# Reviewing minibinder edits against a CdiA C-terminal domain protein

The starting design was a 76-residue minibinder that laid two helices and their connecting loop against the tRNA nuclease CdiA C-terminal domain-containing protein of Shouchella clausii. All structures and binding effects here were computed, and none has been tested experimentally.

Target sequence: MATTFILVKPAKVGEVVYDLLKARKVKTGGKGKGNLIGKLDGLTSAERKVVDDLLANGKKVEIIPTSTQSGVKTLDFLVNGVKTELKTLKNPNINTGVTRIQKGLKQGAETVIIDGRQAGLTTEQARQIINRATGTYSDNKIPGKIEIWTNAGLITYP

Starting binder sequence: MSREEEAAAFDALRAAYFALMDLDDEDEPLPPDVRAEYDRAMDEFDRFVERGRRTGSFEGAEEAIERMRRLARRLA

Co-folded model of the target and the binder:
Amino acid sequence: MATTFILVKPAKVGEVVYDLLKARKVKTGGKGKGNLIGKLDGLTSAERKVVDDLLANGKKVEIIPTSTQSGVKTLDFLVNGVKTELKTLKNPNINTGVTRIQKGLKQGAETVIIDGRQAGLTTEQARQIINRATGTYSDNKIPGKIEIWTNAGLITYP
Amino acid sequence: MSREEEAAAFDALRAAYFALMDLDDEDEPLPPDVRAEYDRAMDEFDRFVERGRRTGSFEGAEEAIERMRRLARRLA
Repeated sequence: MATTFILVKPAKVGEVVYDLLKARKVKTGGKGKGNLIGKLDGLTSAERKVVDDLLANGKKVEIIPTSTQSGVKTLDFLVNGVKTELKTLKNPNINTGVTRIQKGLKQGAETVIIDGRQAGLTTEQARQIINRATGTYSDNKIPGKIEIWTNAGLITYP
Repeated sequence: MSREEEAAAFDALRAAYFALMDLDDEDEPLPPDVRAEYDRAMDEFDRFVERGRRTGSFEGAEEAIERMRRLARRLA
């Protein structure tokens, strides 16, 4: 029983298109303080892109500055109240995708978002990442939610 | 191999795999030759898991664990 049954919202063939690019049609409700709680200070450009697209897609994003131990900068993100790690792929390497999932979960996230768009990640590669990640658990289940963003669609687990 | 031995082999292989993964710095790319070796180790883990689930066998896991440990020492 592989995770290959994780569904991507269908691409258009006369059907509803789920496309993260539509999230760029953001209602600019005034001066950019719609669904954001917290400051964008300290975000990498990759993290900023993910946050901007989450906001454009109507999500509530809370950024919690947790500059704690030994000068290591940490930012916690809540997306619709759920602790979420924001990860980015720079190349379409399956094993790197798996590493991103595992490190995000180890950091305490309930959801790990992997932005694979800059890497040119395909939906099939996204499914491969999730399938391989399930194999790292003896019960064949990832203990969390995974969202992989591709230019062709969104892949989710479960 | 008994179910207990299979579980122990999986756990040992997984421990080596995660120890190697912990050394991968998300913000700095691995050099190409190291990346290639890292990817082979990760691909090997996936093959062991897939075969283990299909057949119940983790034959060769000790060699795979040692290869992962050698690579981890190079990355340290």

The binder's first helix lay across the target's T99, Q102 and T136 to S138, with a salt bridge from binder D22 to target K106. Its acidic loop faced the target's basic K87, R100 and K103. Its second helix ran from the target's N93, N95 and T96 past R132 to N140.

Each design was compared with its parent, the best design up to that point. Edited positions always belong to the binder.

## Design 1

Given M to R at position 42, the binder was predicted to bind far worse. M42, in the second helix, had rested against the target's N95, and with arginine there the model found no reliable binding arrangement. A long, charged side chain probably fitted poorly where a flexible, nonpolar one had packed. The edit was dropped.

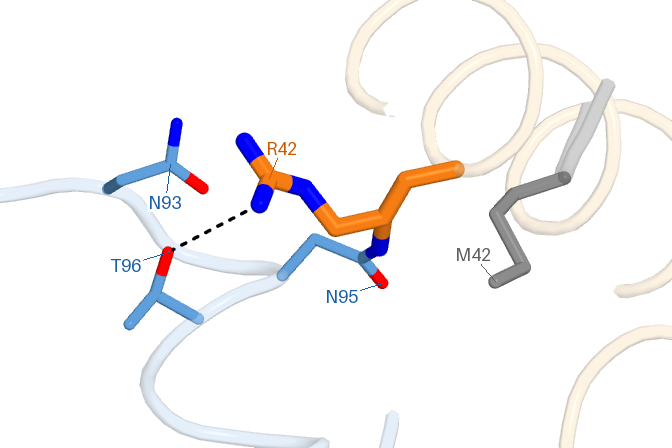
M to R at position 42 beside target N93, N95 and T96, with the old side chain gray, the new one orange and target residues blue. These views use one predicted model apiece and draw its polar contacts as dashes; the text goes by what most predictions agree on, which may be fewer bonds.

## Design 2

E to P at position 26 made for a better predicted binder. The loop glutamate had lain against the target's K87, R100 and K103, forming a salt bridge with K87. Proline settled on T96, T99 and R100 instead, and binder D27 paired with R100. Proline restricts the backbone, so it may have held the loop in a useful shape. This design became the parent.

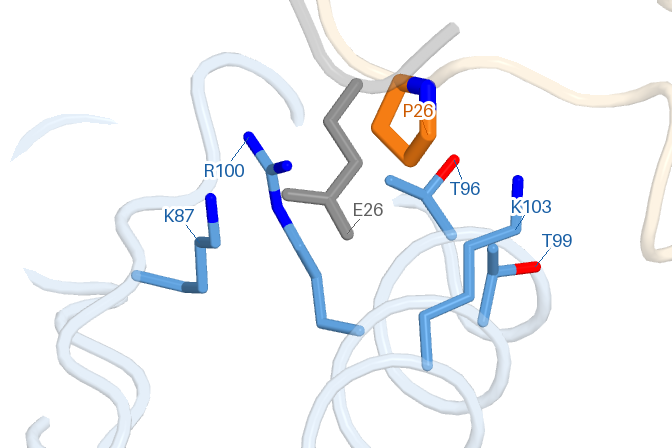
E to P at position 26, with target K87, T96, T99, R100 and K103.

## Design 3

With D to E at position 24 and R to G at position 35, predicted binding fell sharply. Residue 24 kept its backbone hydrogen bond to the target's K103, and R35 had only grazed the target, but binder P26 lost contact with target T96. Glycine may have weakened the second helix, or the longer glutamate may have shifted the loop. Neither edit was kept.

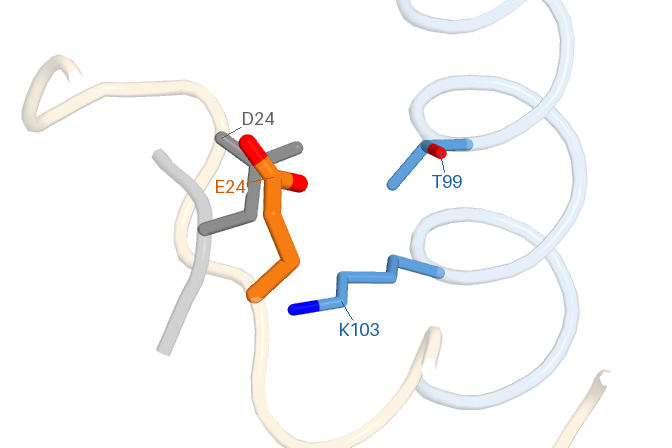
D to E at position 24, with target T99 and K103.

## Design 4

After R to Q at position 14 and D to H at position 46, modelled binding moved upward. Glutamine preserved the first helix's hydrogen bond to the backbone of target T136. Histidine, in the second helix, still lay against target R132 but gave up the salt bridge, so that charge pair appeared dispensable. Binder F10 also regained contact with target Y137. Both edits were carried forward, their separate contributions unknown.

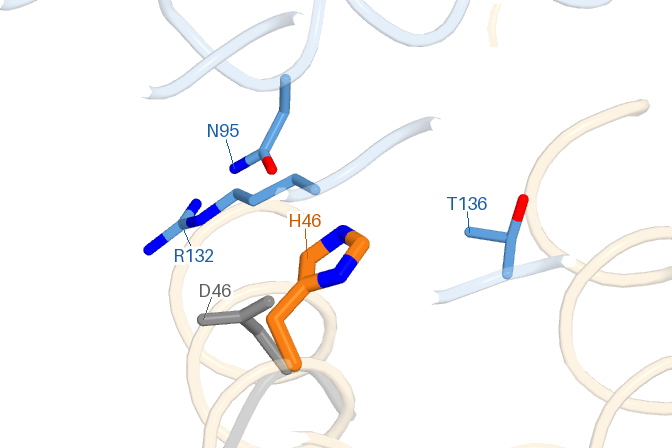
D to H at position 46, with target N95, R132 and T136.

## Design 5

The edit D to M at position 24 left predicted affinity about level. Methionine lost aspartate's hydrogen bond to the target's T99 but retained the backbone bond to K103, which needs no particular side chain. New contacts, including a salt bridge from binder D27 to target K87, may have compensated. The parent was retained.

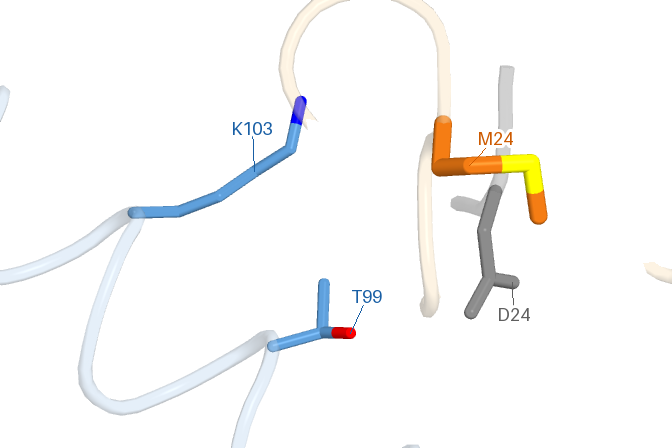
D to M at position 24, with target T99 and K103.

## Design 6

For P to L at position 26, the predicted direction was steeply downward. Leucine still touched the target's T99 and R100 and added a backbone hydrogen bond to R100. However, it lost T96, and binder D27 lost its salt bridge to R100. Proline's advantage therefore seemed to lie in its constrained shape more than its nonpolar surface. Proline stayed.

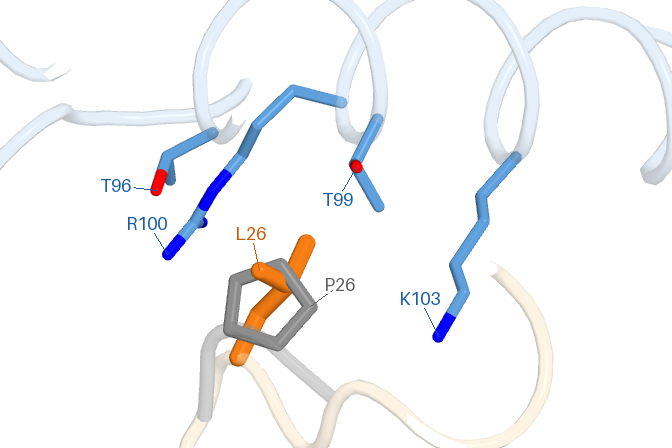
P to L at position 26, with target T96, T99, R100 and K103.

## Design 7

Given F to P at position 18 and P to G at position 26, the binder was expected to bind much more weakly. The first helix lost F18's contacts with target Q102 and Y137, and glycine only brushed R100. Binder D22 switched from target K106 to K103. Proline tends to disrupt helices and glycine loosens loops, so either could have been responsible. Both were discarded.

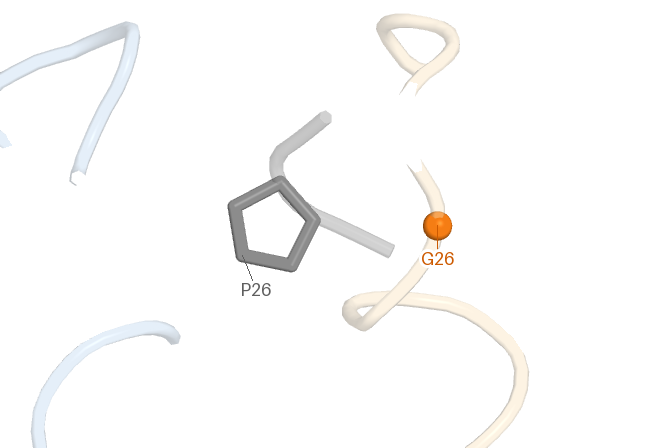
P to G at position 26, with the old binder overlaid on the new pose and no target residue near enough to draw.

## Design 8

Together, M to A at position 21 and R to F at position 35 made a stronger predicted binder. Alanine largely withdrew from the target's T99, Q102 and K103, while phenylalanine rested on N93, which arginine had only skimmed. Binder Y17 gained packing and a hydrogen bond with target Q102, and D24 replaced D27 as the partner of target R100. The smaller residue at 21 may have let its neighbors approach, though this comparison could not separate the edits. The pair entered the parent.

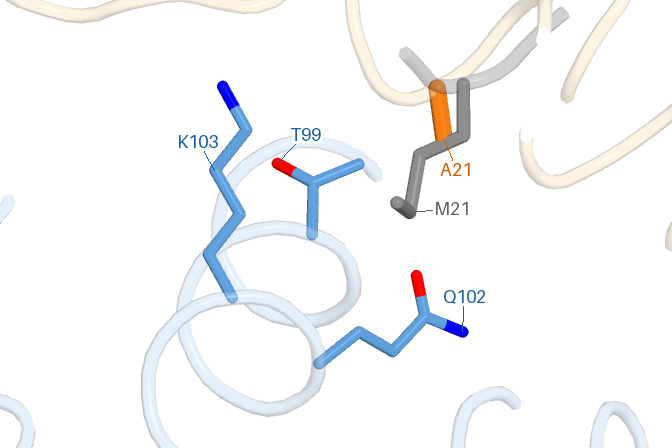
M to A at position 21, with target T99, Q102 and K103.

## Design 9

The effect of A to V at position 7 and D to N at position 43 on predicted binding was negligible. Position 7 made no lasting target contact with either residue. Asparagine at 43 kept the hydrogen bond to target N95 and replaced the salt bridge to R132 with a hydrogen bond, suggesting that a neutral polar group could serve here. The parent stood.

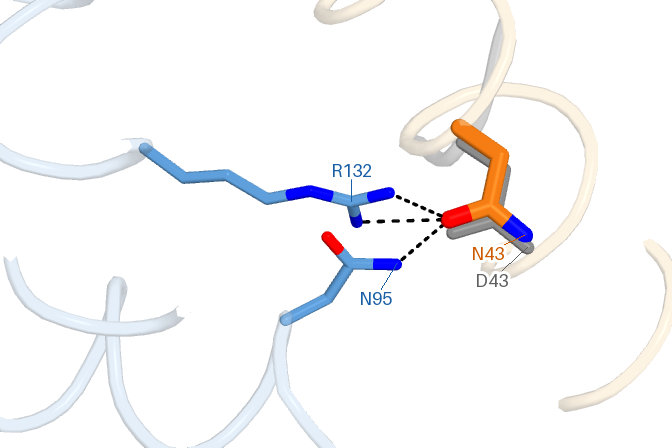
D to N at position 43, with target N95 and R132.

## Design 10

After D to G at position 22, modelled binding dropped steeply. The salt bridge to the target's K106 disappeared, leaving only a glancing contact with K103, and nothing else changed at the interface. The charge pair probably mattered, although glycine could also have frayed the end of the first helix. Aspartate was retained.

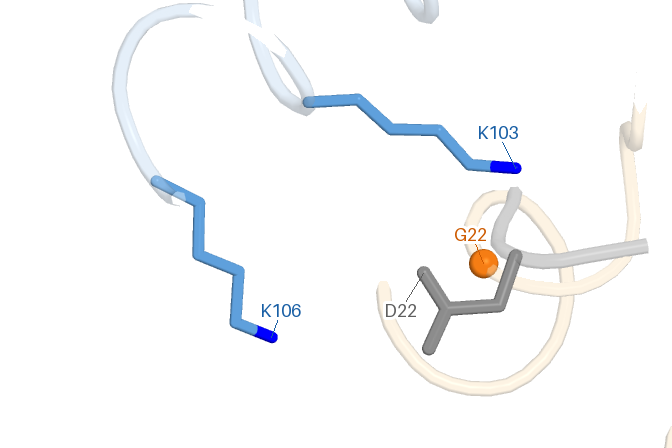
D to G at position 22, with target K103 and K106.

## Design 11

With F to S at position 18 and D to H at position 43, predicted affinity worsened. Serine lost the ring's contact with target Q102. Histidine hydrogen-bonded to target R132 but lacked aspartate's salt bridge and its bond to N95. Since design 9 had tolerated a neutral residue at 43, the lost Q102 or N95 contacts were likelier causes than the lost charge. Neither edit went forward.

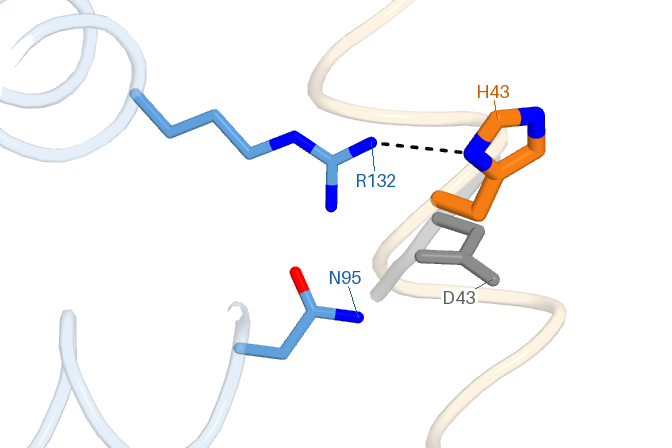
D to H at position 43, with target N95 and R132.

## Design 12

For D to E at position 22 and H to N at position 46, the predicted direction was downward. Glutamate still paired with the target's K106, and asparagine still lay against R132, so the contacts did not explain the decline. The longer acid or the missing histidine ring may have altered the fit. The parent was unchanged.

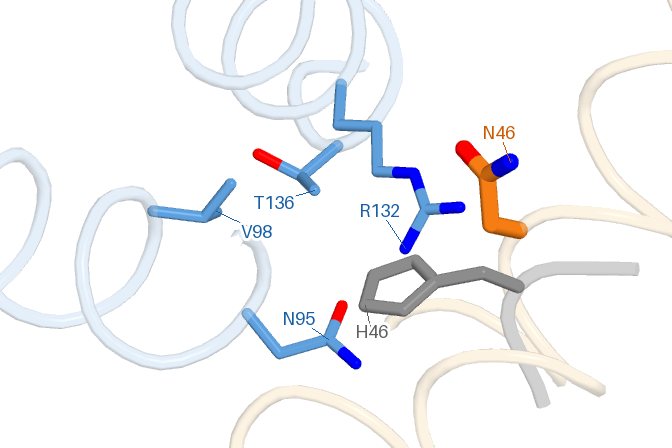
H to N at position 46, with target N95, V98, R132 and T136.

## Design 13

Given Y to R at position 17 and R to F at position 53, the binder was predicted to bind far less well. Arginine at 17 kept a hydrogen bond to target Q102 but traded packing on T136 for V98. Phenylalanine at 53 touched G135 but could not supply R53's hydrogen bonds to the target's N140 and the backbone of G135 and Y137. Losing that network was a plausible cause, though position 17 may have contributed. Both edits were dropped.

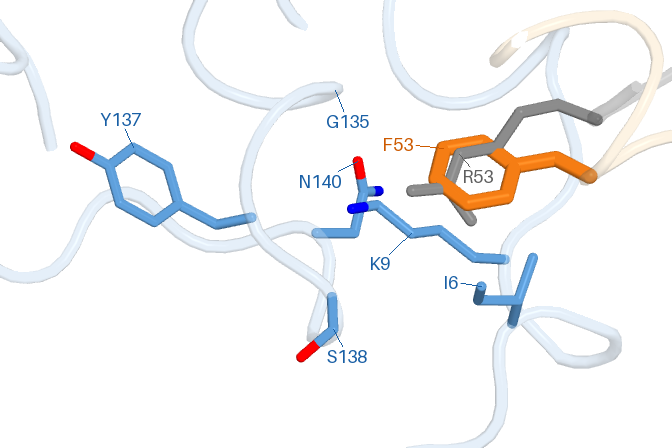
R to F at position 53, with target I6, K9, G135, Y137, S138 and N140.

## Design 14

Combining Q to R at position 14 with H to N at position 46 made a weaker predicted binder. Both residues kept their partners, target T136 and R132, and arginine also reached S138. Elsewhere, binder F10 left target Y137 and R53 lost its bond to G135. This design shared N46 with design 12, which cast suspicion on that residue without isolating it. Q14 and H46 stayed.

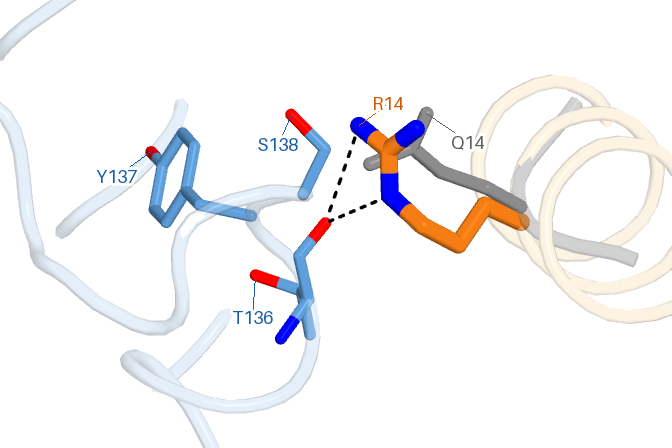
Q to R at position 14, with the old binder overlaid on the new pose beside target T136, Y137 and S138.

## Design 15

The effect of F to L at position 35 was a reduction in predicted binding. Leucine scarcely reached the target's N93, where the ring had rested, and binder D39 lost its backbone hydrogen bond to target N95. Nonpolar character alone apparently could not stand in for phenylalanine. The edit was not kept.

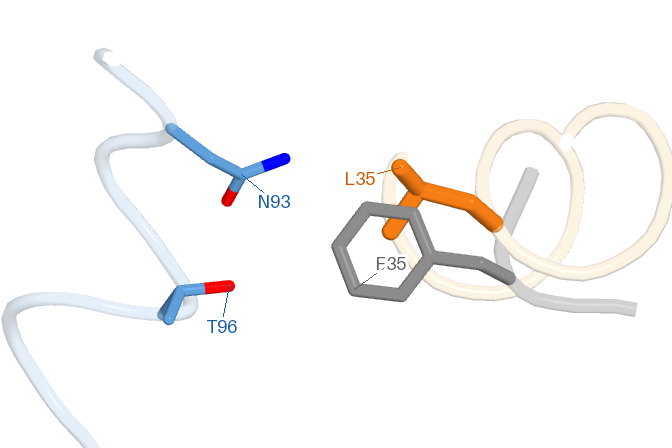
F to L at position 35, with target N93 and T96.

## Design 16

After D to W at position 22 and P to N at position 26, modelled binding moved downward. Tryptophan lay on the target's K103 without the K106 salt bridge, and asparagine made little contact with R100. Binder D24 lost its bonds to target T99 and R100, although D25 paired with K103. Both edits replaced residues that earlier single edits had shown to be sensitive, and neither was adopted.

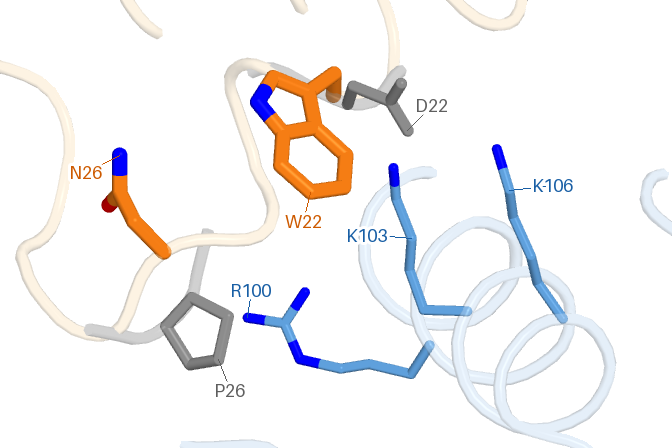
P to N at position 26 and D to W at position 22, with target R100, K103 and K106.

## Design 17

With F to R at position 35, predicted affinity was roughly maintained. Arginine exchanged the ring's packing for hydrogen bonds to the target's N93 and T96, which suited this polar patch. Because this undid one of design 8's edits at no clear cost, it pointed to A21 as the main source of that gain. The parent kept F35.

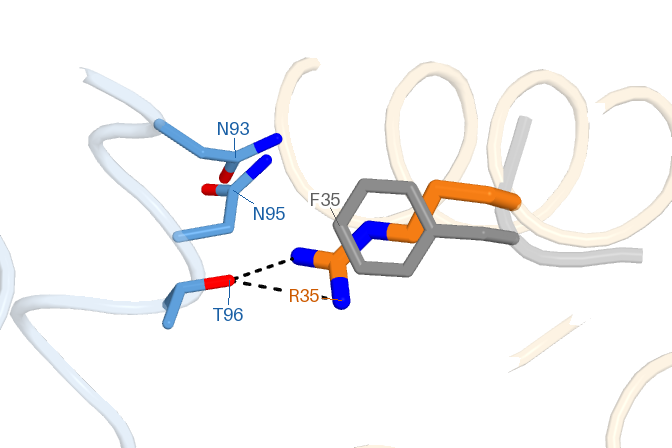
F to R at position 35, with target N93, N95 and T96.

## Design 18

For D to M at position 25 and F to S at position 35, predicted binding showed no clear shift. Neither new residue held on to the target, and binder D24 and P26 both lost their contacts with target R100. The contacts did not explain why this was tolerated when leucine at 35 had not been. The parent was retained.

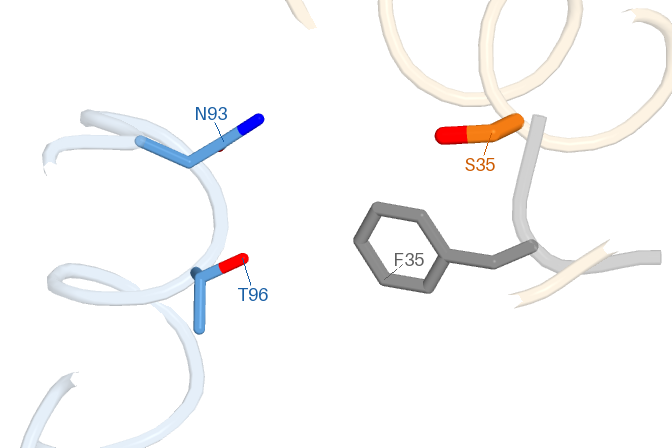
F to S at position 35, with target N93 and T96.

## Design 19

Given F to R at position 10 and F to Y at position 35, the binder was expected to bind worse. Tyrosine kept the packing on target N93 and added hydrogen bonds to N93 and T96. R10 replaced packing on target Y137 and S138 with hydrogen bonds to N140 and the Y137 backbone, while binder R53 lost its bonds to the G135 and Y137 backbone. The two arginines may have competed for one site, though the edits were not separated. Neither was kept.

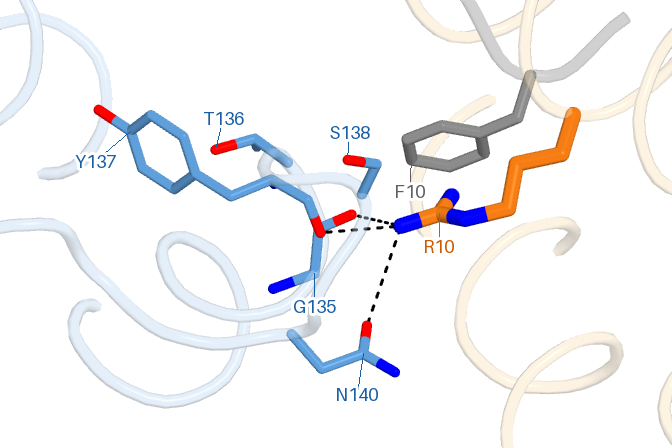
F to R at position 10, with target G135, T136, Y137, S138 and N140.

## The final design

Design 8 was the best overall, with a confidently modelled interface and far better predicted binding than the start. It carried Q14, A21, P26, F35 and H46.

Final binder sequence: MSREEEAAAFDALQAAYFALADLDDPDEPLPPDVFAEYDRAMDEFHRFVERGRRTGSFEGAEEAIERMRRLARRLA

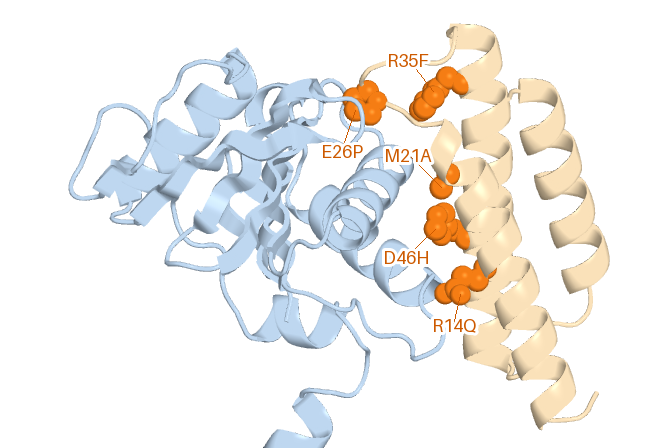
The final complex, with the target pale blue, the binder pale orange and side chains that differ from the start as orange spheres.

## What this target wants

The clearest predictions favored a nonpolar methionine at binder position 42 against target N95, aspartate at 22 facing K106, and proline at 26 beside R100. They also favored, less directly, a small residue at 21 that left room near Q102.

Evidence from paired edits leaned toward aromatic residues at 10, 17 and 18, covering the target's Q102 and T136 to S138, and toward glutamine at 14 bonding to the T136 backbone. It also favored histidine at 46 against R132 and arginine at 53 donating hydrogen bonds to the G135 to N140 stretch. Position 43 accepted aspartate or asparagine, both of which bridged target N95 and R132. Position 35 accepted phenylalanine, arginine or, in a pair, serine, and position 24 tolerated methionine.

The predictions argued against arginine at 42, glycine at 22, and leucine at 26 or 35. Glycine or proline within the helices appeared only in designs predicted to bind far worse. Extra hydrogen bonds or salt bridges were no guarantee of a predicted gain, and the shape of the loop and the room between side chains seemed to matter at least as much.